Designing a small binder for a DUF7344 domain

How do you grip a protein surface where oily side chains lie among charged ones? Nonpolar groups gain from being covered, but a charge shut away from water needs a partner in return. Our target, a DUF7344 domain-containing protein from Natrialbaceae, poses this problem on a largely helical face of phenylalanines, arginines and acidic residues.

Target sequence: MDREETPREQFDEVFRALADRQRRIALACLLESERALTITELANEIIVREDETRETAPPAGELGRVRIELYHKQLPLLAESDLVRYSADRDRVEPTDRVDEIDSFLPVE

The starting binder is a three-helix miniprotein of 67 residues: SPSGRPLSKEELERLKRLAQLYVEAERLGRERIKRFILEEVAKAESLEDLDRIIAEAERMVAEARAQ

A model of the two together, with the target as the first chain:
Amino acid sequence: MDREETPREQFDEVFRALADRQRRIALACLLESERALTITELANEIIVREDETRETAPPAGELGRVRIELYHKQLPLLAESDLVRYSADRDRVEPTDRVDEIDSFLPVE
Amino acid sequence: SPSGRPLSKEELERLKRLAQLYVEAERLGRERIKRFILEEVAKAESLEDLDRIIAEAERMVAEARAQ
């Protein structure tokens, strides 16, 4: 890769990543973990935190739905913004140093 | 490998603040404020730009809360 992104492109990518509640919850889960998480582990943690704010039990199949969203949408967007590292062949999700710099500001709203 | 250069701490803090204002605009049901933030961040090129956007978004949110 020989091209460098402009600040404008980086600002937009990071802002969009942080403007989604589920992605913010995912980042908080990763930062609280003492180890890399699998997609299934991360999905379970997200569901637990979303249940804390729900008035009803999560629907059946919620784990499968969240796993699919993580794999196809949320993790690719977070990786593009350099907020996570994700290896599909090892099934490991880790936060990057960029996330450490914003940890204190990741509310679960 | 990740694209672009690392953002500074100051840049990340401004983007986090803008995300917080975006969430508050969503809570207040103020689609115009949400759109303002999205469009201005997409055009921003500097820390000074981010500070100007934050100041205006804060004003808009404060006015919306006062209603």

Every structure here, and every verdict on binding, comes from computation rather than measurement. Each mutant is built from the best design so far, the incumbent, and compared with it.

Binder A19, in helix 1, only grazes target F15 and L18. What does A19E do to affinity?

Prediction: It lowers it. The mutant has no reliable pose, so its contacts are unknown, but a carboxylate beside two nonpolar side chains would probably lose water without finding a partner.

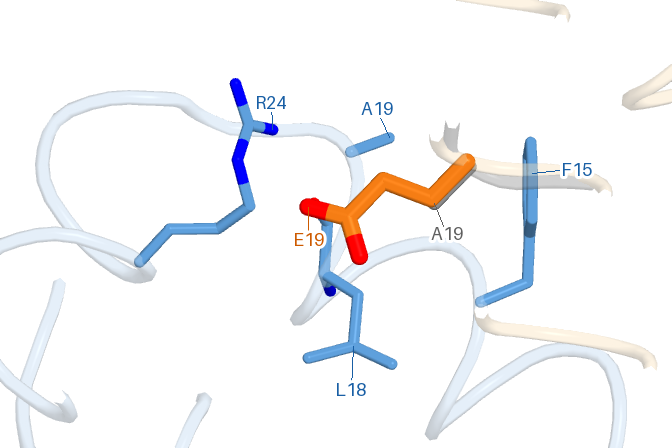
A19E laid onto the incumbent's pose near target F15, L18, A19 and R24, with the old side chain gray, the new one orange and target residues blue. Only one of the repeated predictions is pictured each time, with dashes for its possible hydrogen bonds; the text counts only contacts that most of the models share.

Binder R5, in the opening loop, makes a backbone hydrogen bond to target Q10. Binder V23, in helix 1, brushes target R24 and E109, and binder A44, in the loop after helix 2, rests on target F11. How do R5Q, V23R and A44E together alter the interaction?

Prediction: They diminish it, and no dependable pose emerges. New charges near the target's R24 and F11 are plausible causes, but the replacements cannot be separated.

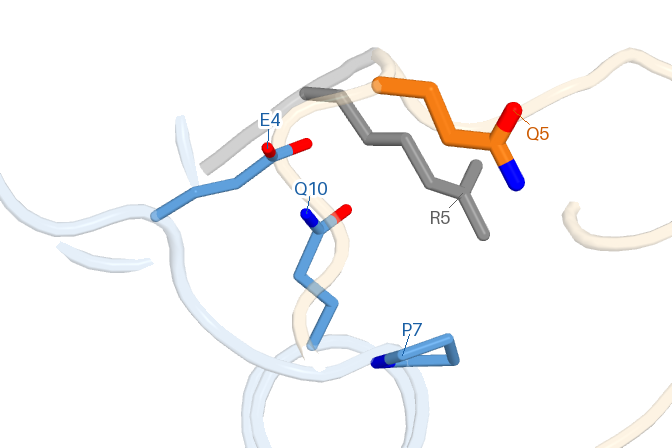
R5Q laid onto the incumbent's pose, with target E4, P7 and Q10.

Binder L7, in the opening loop, lies against target Q10, F11, V14 and R98. Binder E11 in helix 1 and L50 in helix 3 both touch target F11. Do L7F, E11A and L50F make a weaker binder?

Prediction: Yes, weaker, with an uncertain pose. Changing so many neighbors of one target ring may spoil the fit, though no single replacement can be blamed.

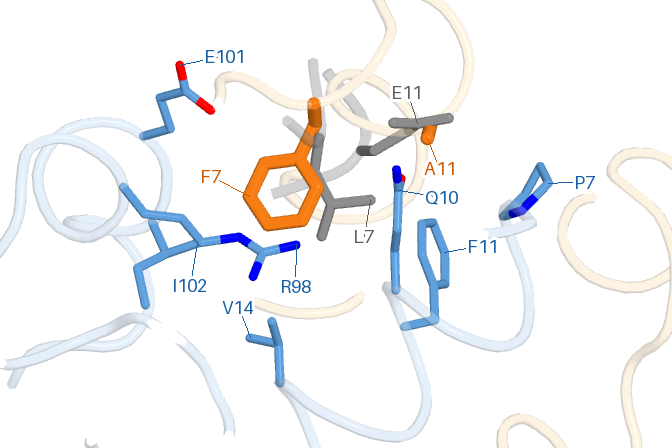
L7F and E11A, with target Q10, F11, V14 and R98.

Binder V41, in helix 2, contacts target F11 and F15. If we make V41A, do we lose affinity?

Prediction: Yes, affinity falls. No trustworthy pose remains, but alanine lacks valine's branching methyl groups and probably leaves a gap beside the rings.

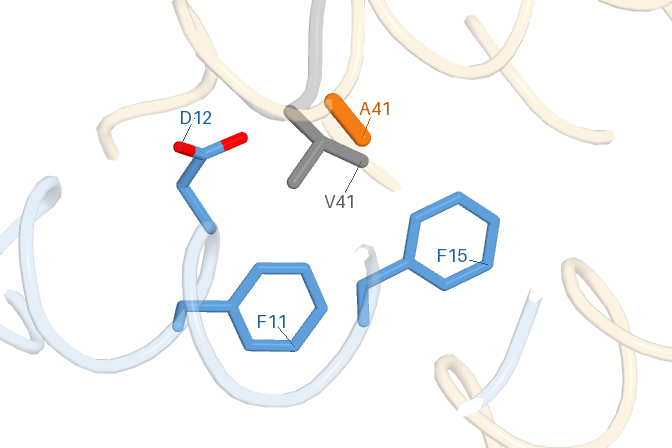
V41A, with target F11, D12 and F15.

Binder R5 bonds to target Q10 through its backbone, while binder E45, in the loop after helix 2, skims target P7, R8 and F11. What do R5V and E45D do to affinity?

Prediction: They lower it and leave the pose unresolved. Valine could make the same backbone bond and aspartate keeps the charge, so the old contacts offer no clear explanation.

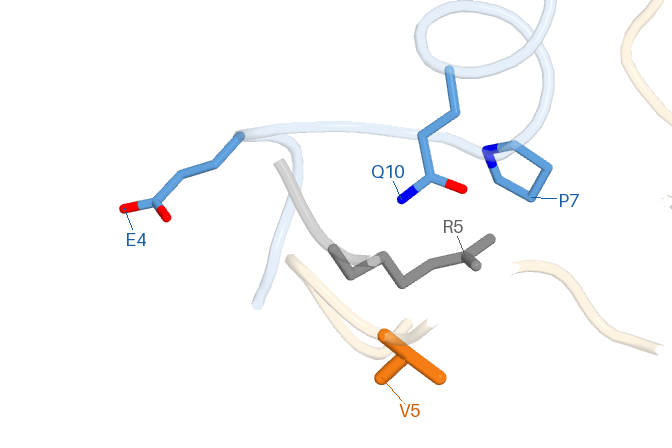
R5V, with target E4, P7 and Q10.

In helix 1, binder E11 touches target F11 and binder K16 lies against target F105. How do E11A and K16R alter the interaction?

Prediction: They leave it about the same, and the incumbent stays. Both new side chains keep the old partners. The glutamate's charge seems dispensable, and arginine, like lysine, offers a long chain to lay against a ring.

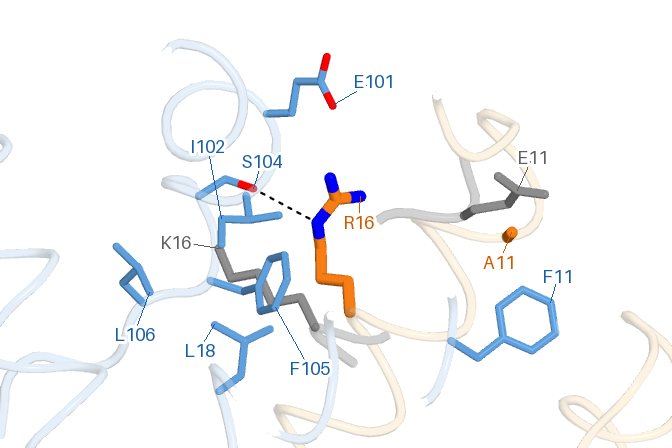
K16R and E11A, with target F11, I102 and F105.

Binder V23 sits at the fringe of target R24 and E109, and binder V41 meets target F11 and F15. Do V23E and V41Y make a weaker binder?

Prediction: Yes, weaker, with no convincing pose. Tyrosine may overfill the valine's space, or glutamate may be repelled by target E109.

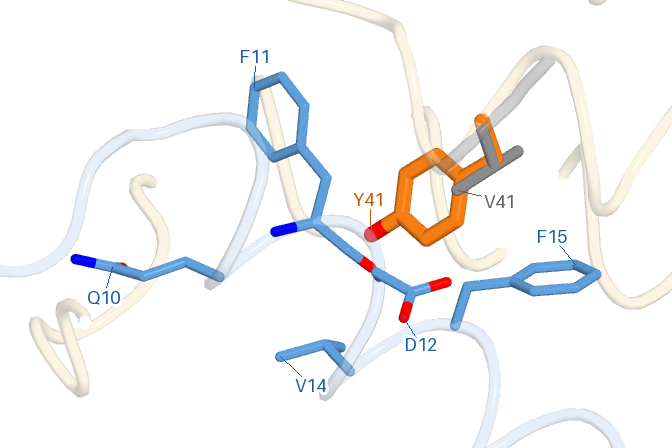
V41Y laid onto the incumbent's pose, with target F11, D12, V14 and F15.

Binder K16 touches target F105, binder V41 touches target F11 and F15, and binder S46, in the loop before helix 3, just reaches target F11. If we make K16Y, V41Y and S46V, do we lose affinity?

Prediction: Yes, affinity falls, and the pose is again uncertain. Both mutants containing V41Y fare worse, which suggests crowding there, although neither tests it alone.

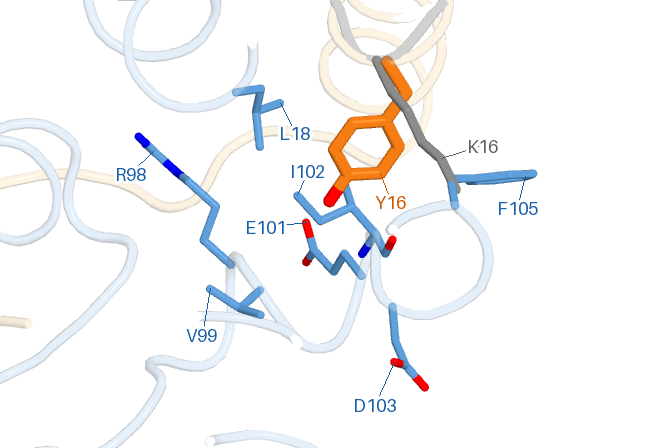
K16Y laid onto the incumbent's pose, with target L18, E101, I102 and F105.

Binder V23 makes only glancing contact with target R24 and E109. What does V23T do to affinity?

Prediction: It raises it greatly, and this mutant becomes the incumbent. Threonine keeps valine's shape but trades a methyl for a hydroxyl, and it now forms a hydrogen bond with target R24. That bond probably helps anchor this polar edge in the present design.

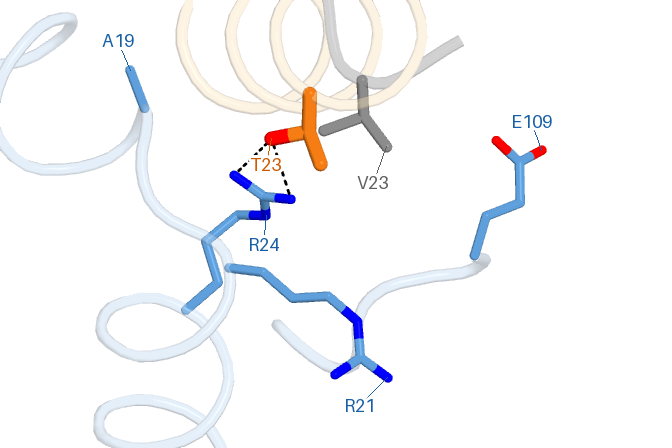
V23T, with target A19, R21, R24 and E109.

Binder L12, in helix 1, nestles against target R98, V99 and I102. How does L12E alter the interaction?

Prediction: It diminishes it sharply, leaving no reliable pose. The nearby arginine might seem to invite an acid, but losing the leucine and pressing a charge against valine and isoleucine probably costs more.

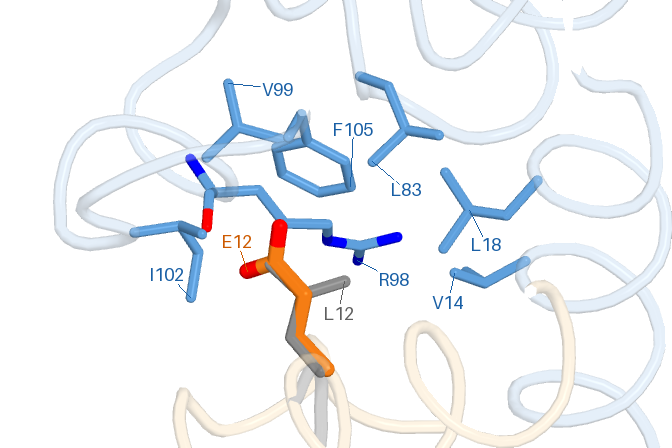
L12E laid onto the incumbent's pose, with target R98, V99, I102 and F105.

Binder A44 rests its methyl group on target F11. Does A44Y make a weaker binder?

Prediction: Yes, much weaker, with no dependable pose. Tyrosine's long, rigid side chain may not fit between this loop and the target.

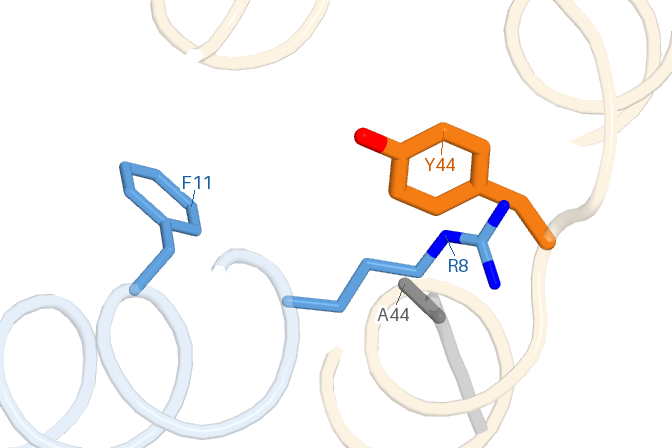
A44Y, with target R8 and F11.

Binder L15, in helix 1, contacts target F11 and V14, and binder A44 also meets target F11. If we make L15F and A44H, do we lose affinity?

Prediction: No, we gain it, and both replacements enter the incumbent. The new phenylalanine reaches target F11, V14, F15, L18, I102 and F105, while the histidine, smaller than tyrosine, fits against target R8 and F11. The pose shifts. Binder R5 gains a backbone hydrogen bond to target R98, binder L18 picks up target F11, binder L12 trades target R98 and I102 for E101, and binder L7 leaves target V14. Wider coverage may explain the gain, but neither replacement can claim it alone.

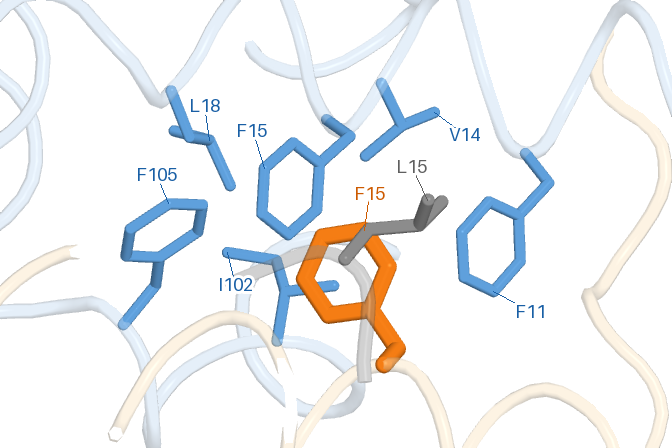
L15F, with target F11, V14, F15, L18, I102 and F105.

Binder G4, in the opening loop, lightly touches target D82 and R98, and binder I37, in helix 2, leans on target F15. What do G4Y and I37H do to affinity?

Prediction: They lower it greatly, and the pose is lost. The loop may need glycine's flexibility, or the more polar histidine may cover the target's ring poorly.

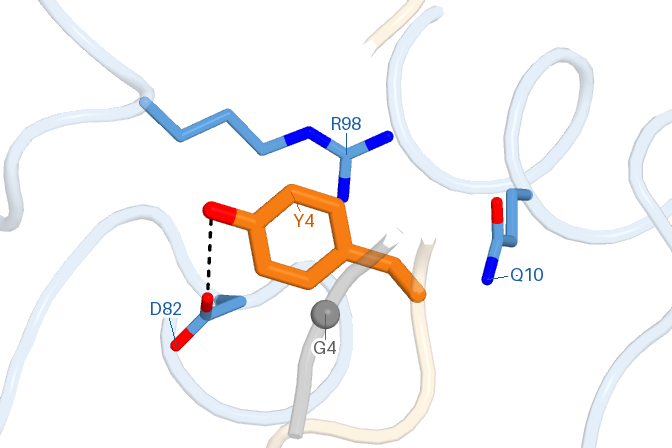
G4Y, with target Q10, D82 and R98.

Binder L7 now touches target Q10 and F11. Binder F15 spans the nonpolar patch from target F11 to F105, and binder T23, in the shifted pose, lies against target F105. How do L7F, F15L and T23V alter the interaction?

Prediction: They enhance it, and all three enter the incumbent. Binder F7 contacts target Q10, F11, V14 and R98, and its backbone hydrogen-bonds to target E101. The restored binder L15 keeps target F11, F15 and F105, and the restored binder V23 meets target R24, V108 and E109. Binder K16 regains target F105, while the links from binder R5, Y22 and V41 to target R98, F105 and D12, respectively, disappear.

The ring at binder position 7 may take over some space from the one removed at 15, though the credit is shared. L7F also appeared in a losing mutant, and the threonine was once a large gain, so the value of each seems to depend on its surroundings.

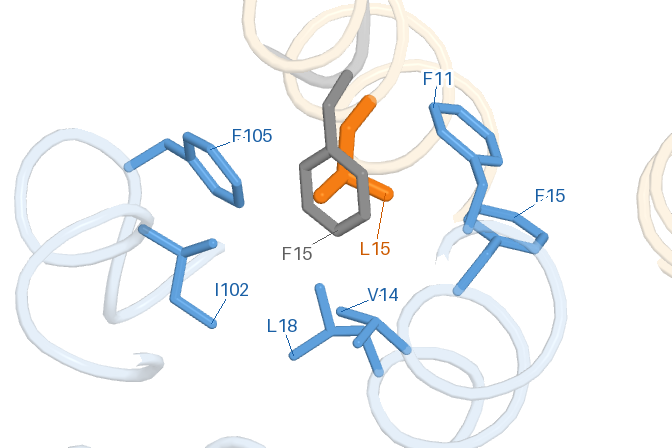
F15L, with target F11, V14, F15, L18, I102 and F105.

Binder F7 sits among target Q10, F11, V14 and R98, with its backbone bonded to target E101, while binder E11 and L50 flank target F11. Do F7W, E11G and L50S make a weaker binder?

Prediction: Yes, far weaker, with no credible pose. Tryptophan may be too large, glycine can loosen a helix, and serine removes nonpolar cover. Any of these could be responsible.

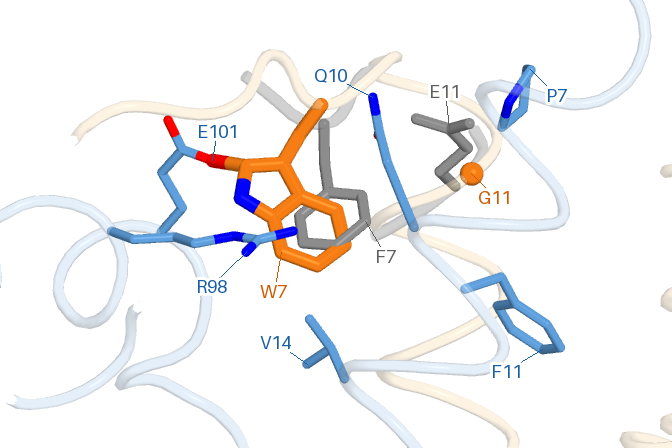
F7W and E11G, with target Q10, F11, V14, R98 and E101.

Binder Y22, in helix 1, touches target F15 and A19 and hydrogen-bonds to the latter's backbone. Binder I37 also touches target F15. If we make Y22H and I37L, do we lose affinity?

Prediction: No, affinity is roughly kept, and the incumbent stays. Histidine retains both neighbors without the hydrogen bond, and leucine still covers target F15. Binder R5 recovers its backbone bond to target R98, and binder V23 exchanges target V108 and E109 for P107. Similar packing probably matters more here than the lost bond.

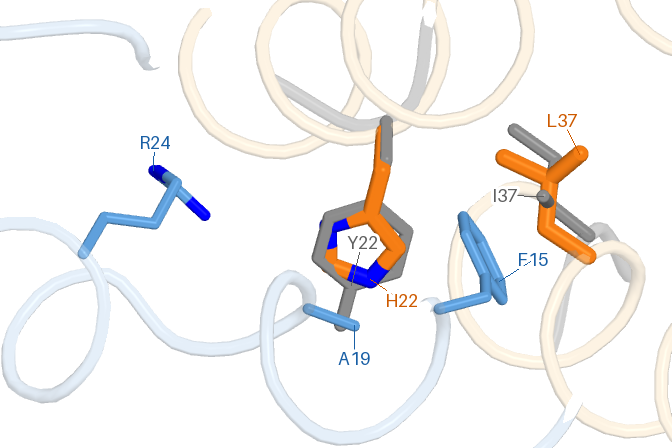
Y22H and I37L, with target F15, A19 and R24.

The best design overall is the incumbent formed by L7F, F15L and T23V. It differs from the start only by L7F and A44H, yet it is predicted to bind far better, with a confidently modelled interface.

Final sequence: SPSGRPFSKEELERLKRLAQLYVEAERLGRERIKRFILEEVAKHESLEDLDRIIAEAERMVAEARAQ

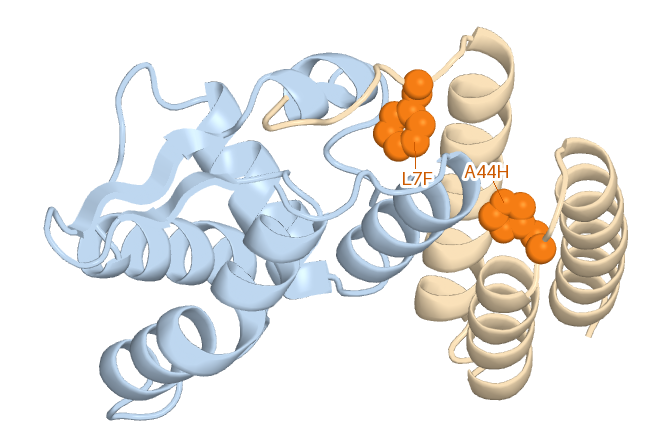
The final complex, with the target pale blue, the binder pale orange and side chains that differ from the start as orange spheres.

So what does this target want? The predictions favor close, mostly nonpolar cover for its F11 and F15, supplied by binder F7, L15, L18, Y22, I37, L38, V41 and L50. They favor valine over alanine at binder position 41, leucine over glutamate at 12, and phenylalanine at 7 in company with leucine at 15 and histidine at 44. Lysine or arginine at binder position 16 can lie against target F105, and paired conservative changes at 22 and 37 are tolerated. At the polar edge, binder E26 forms a salt bridge with target R24, and position 23 suits a small branched residue, threonine or valine according to context.

The predictions argue against glutamate at binder positions 12 and 19, beside nonpolar target residues, and against tyrosine at 44. Less certainly, because these changes came with others, they discourage tyrosine at 41, tryptophan at 7 and giving up the leucine at 50.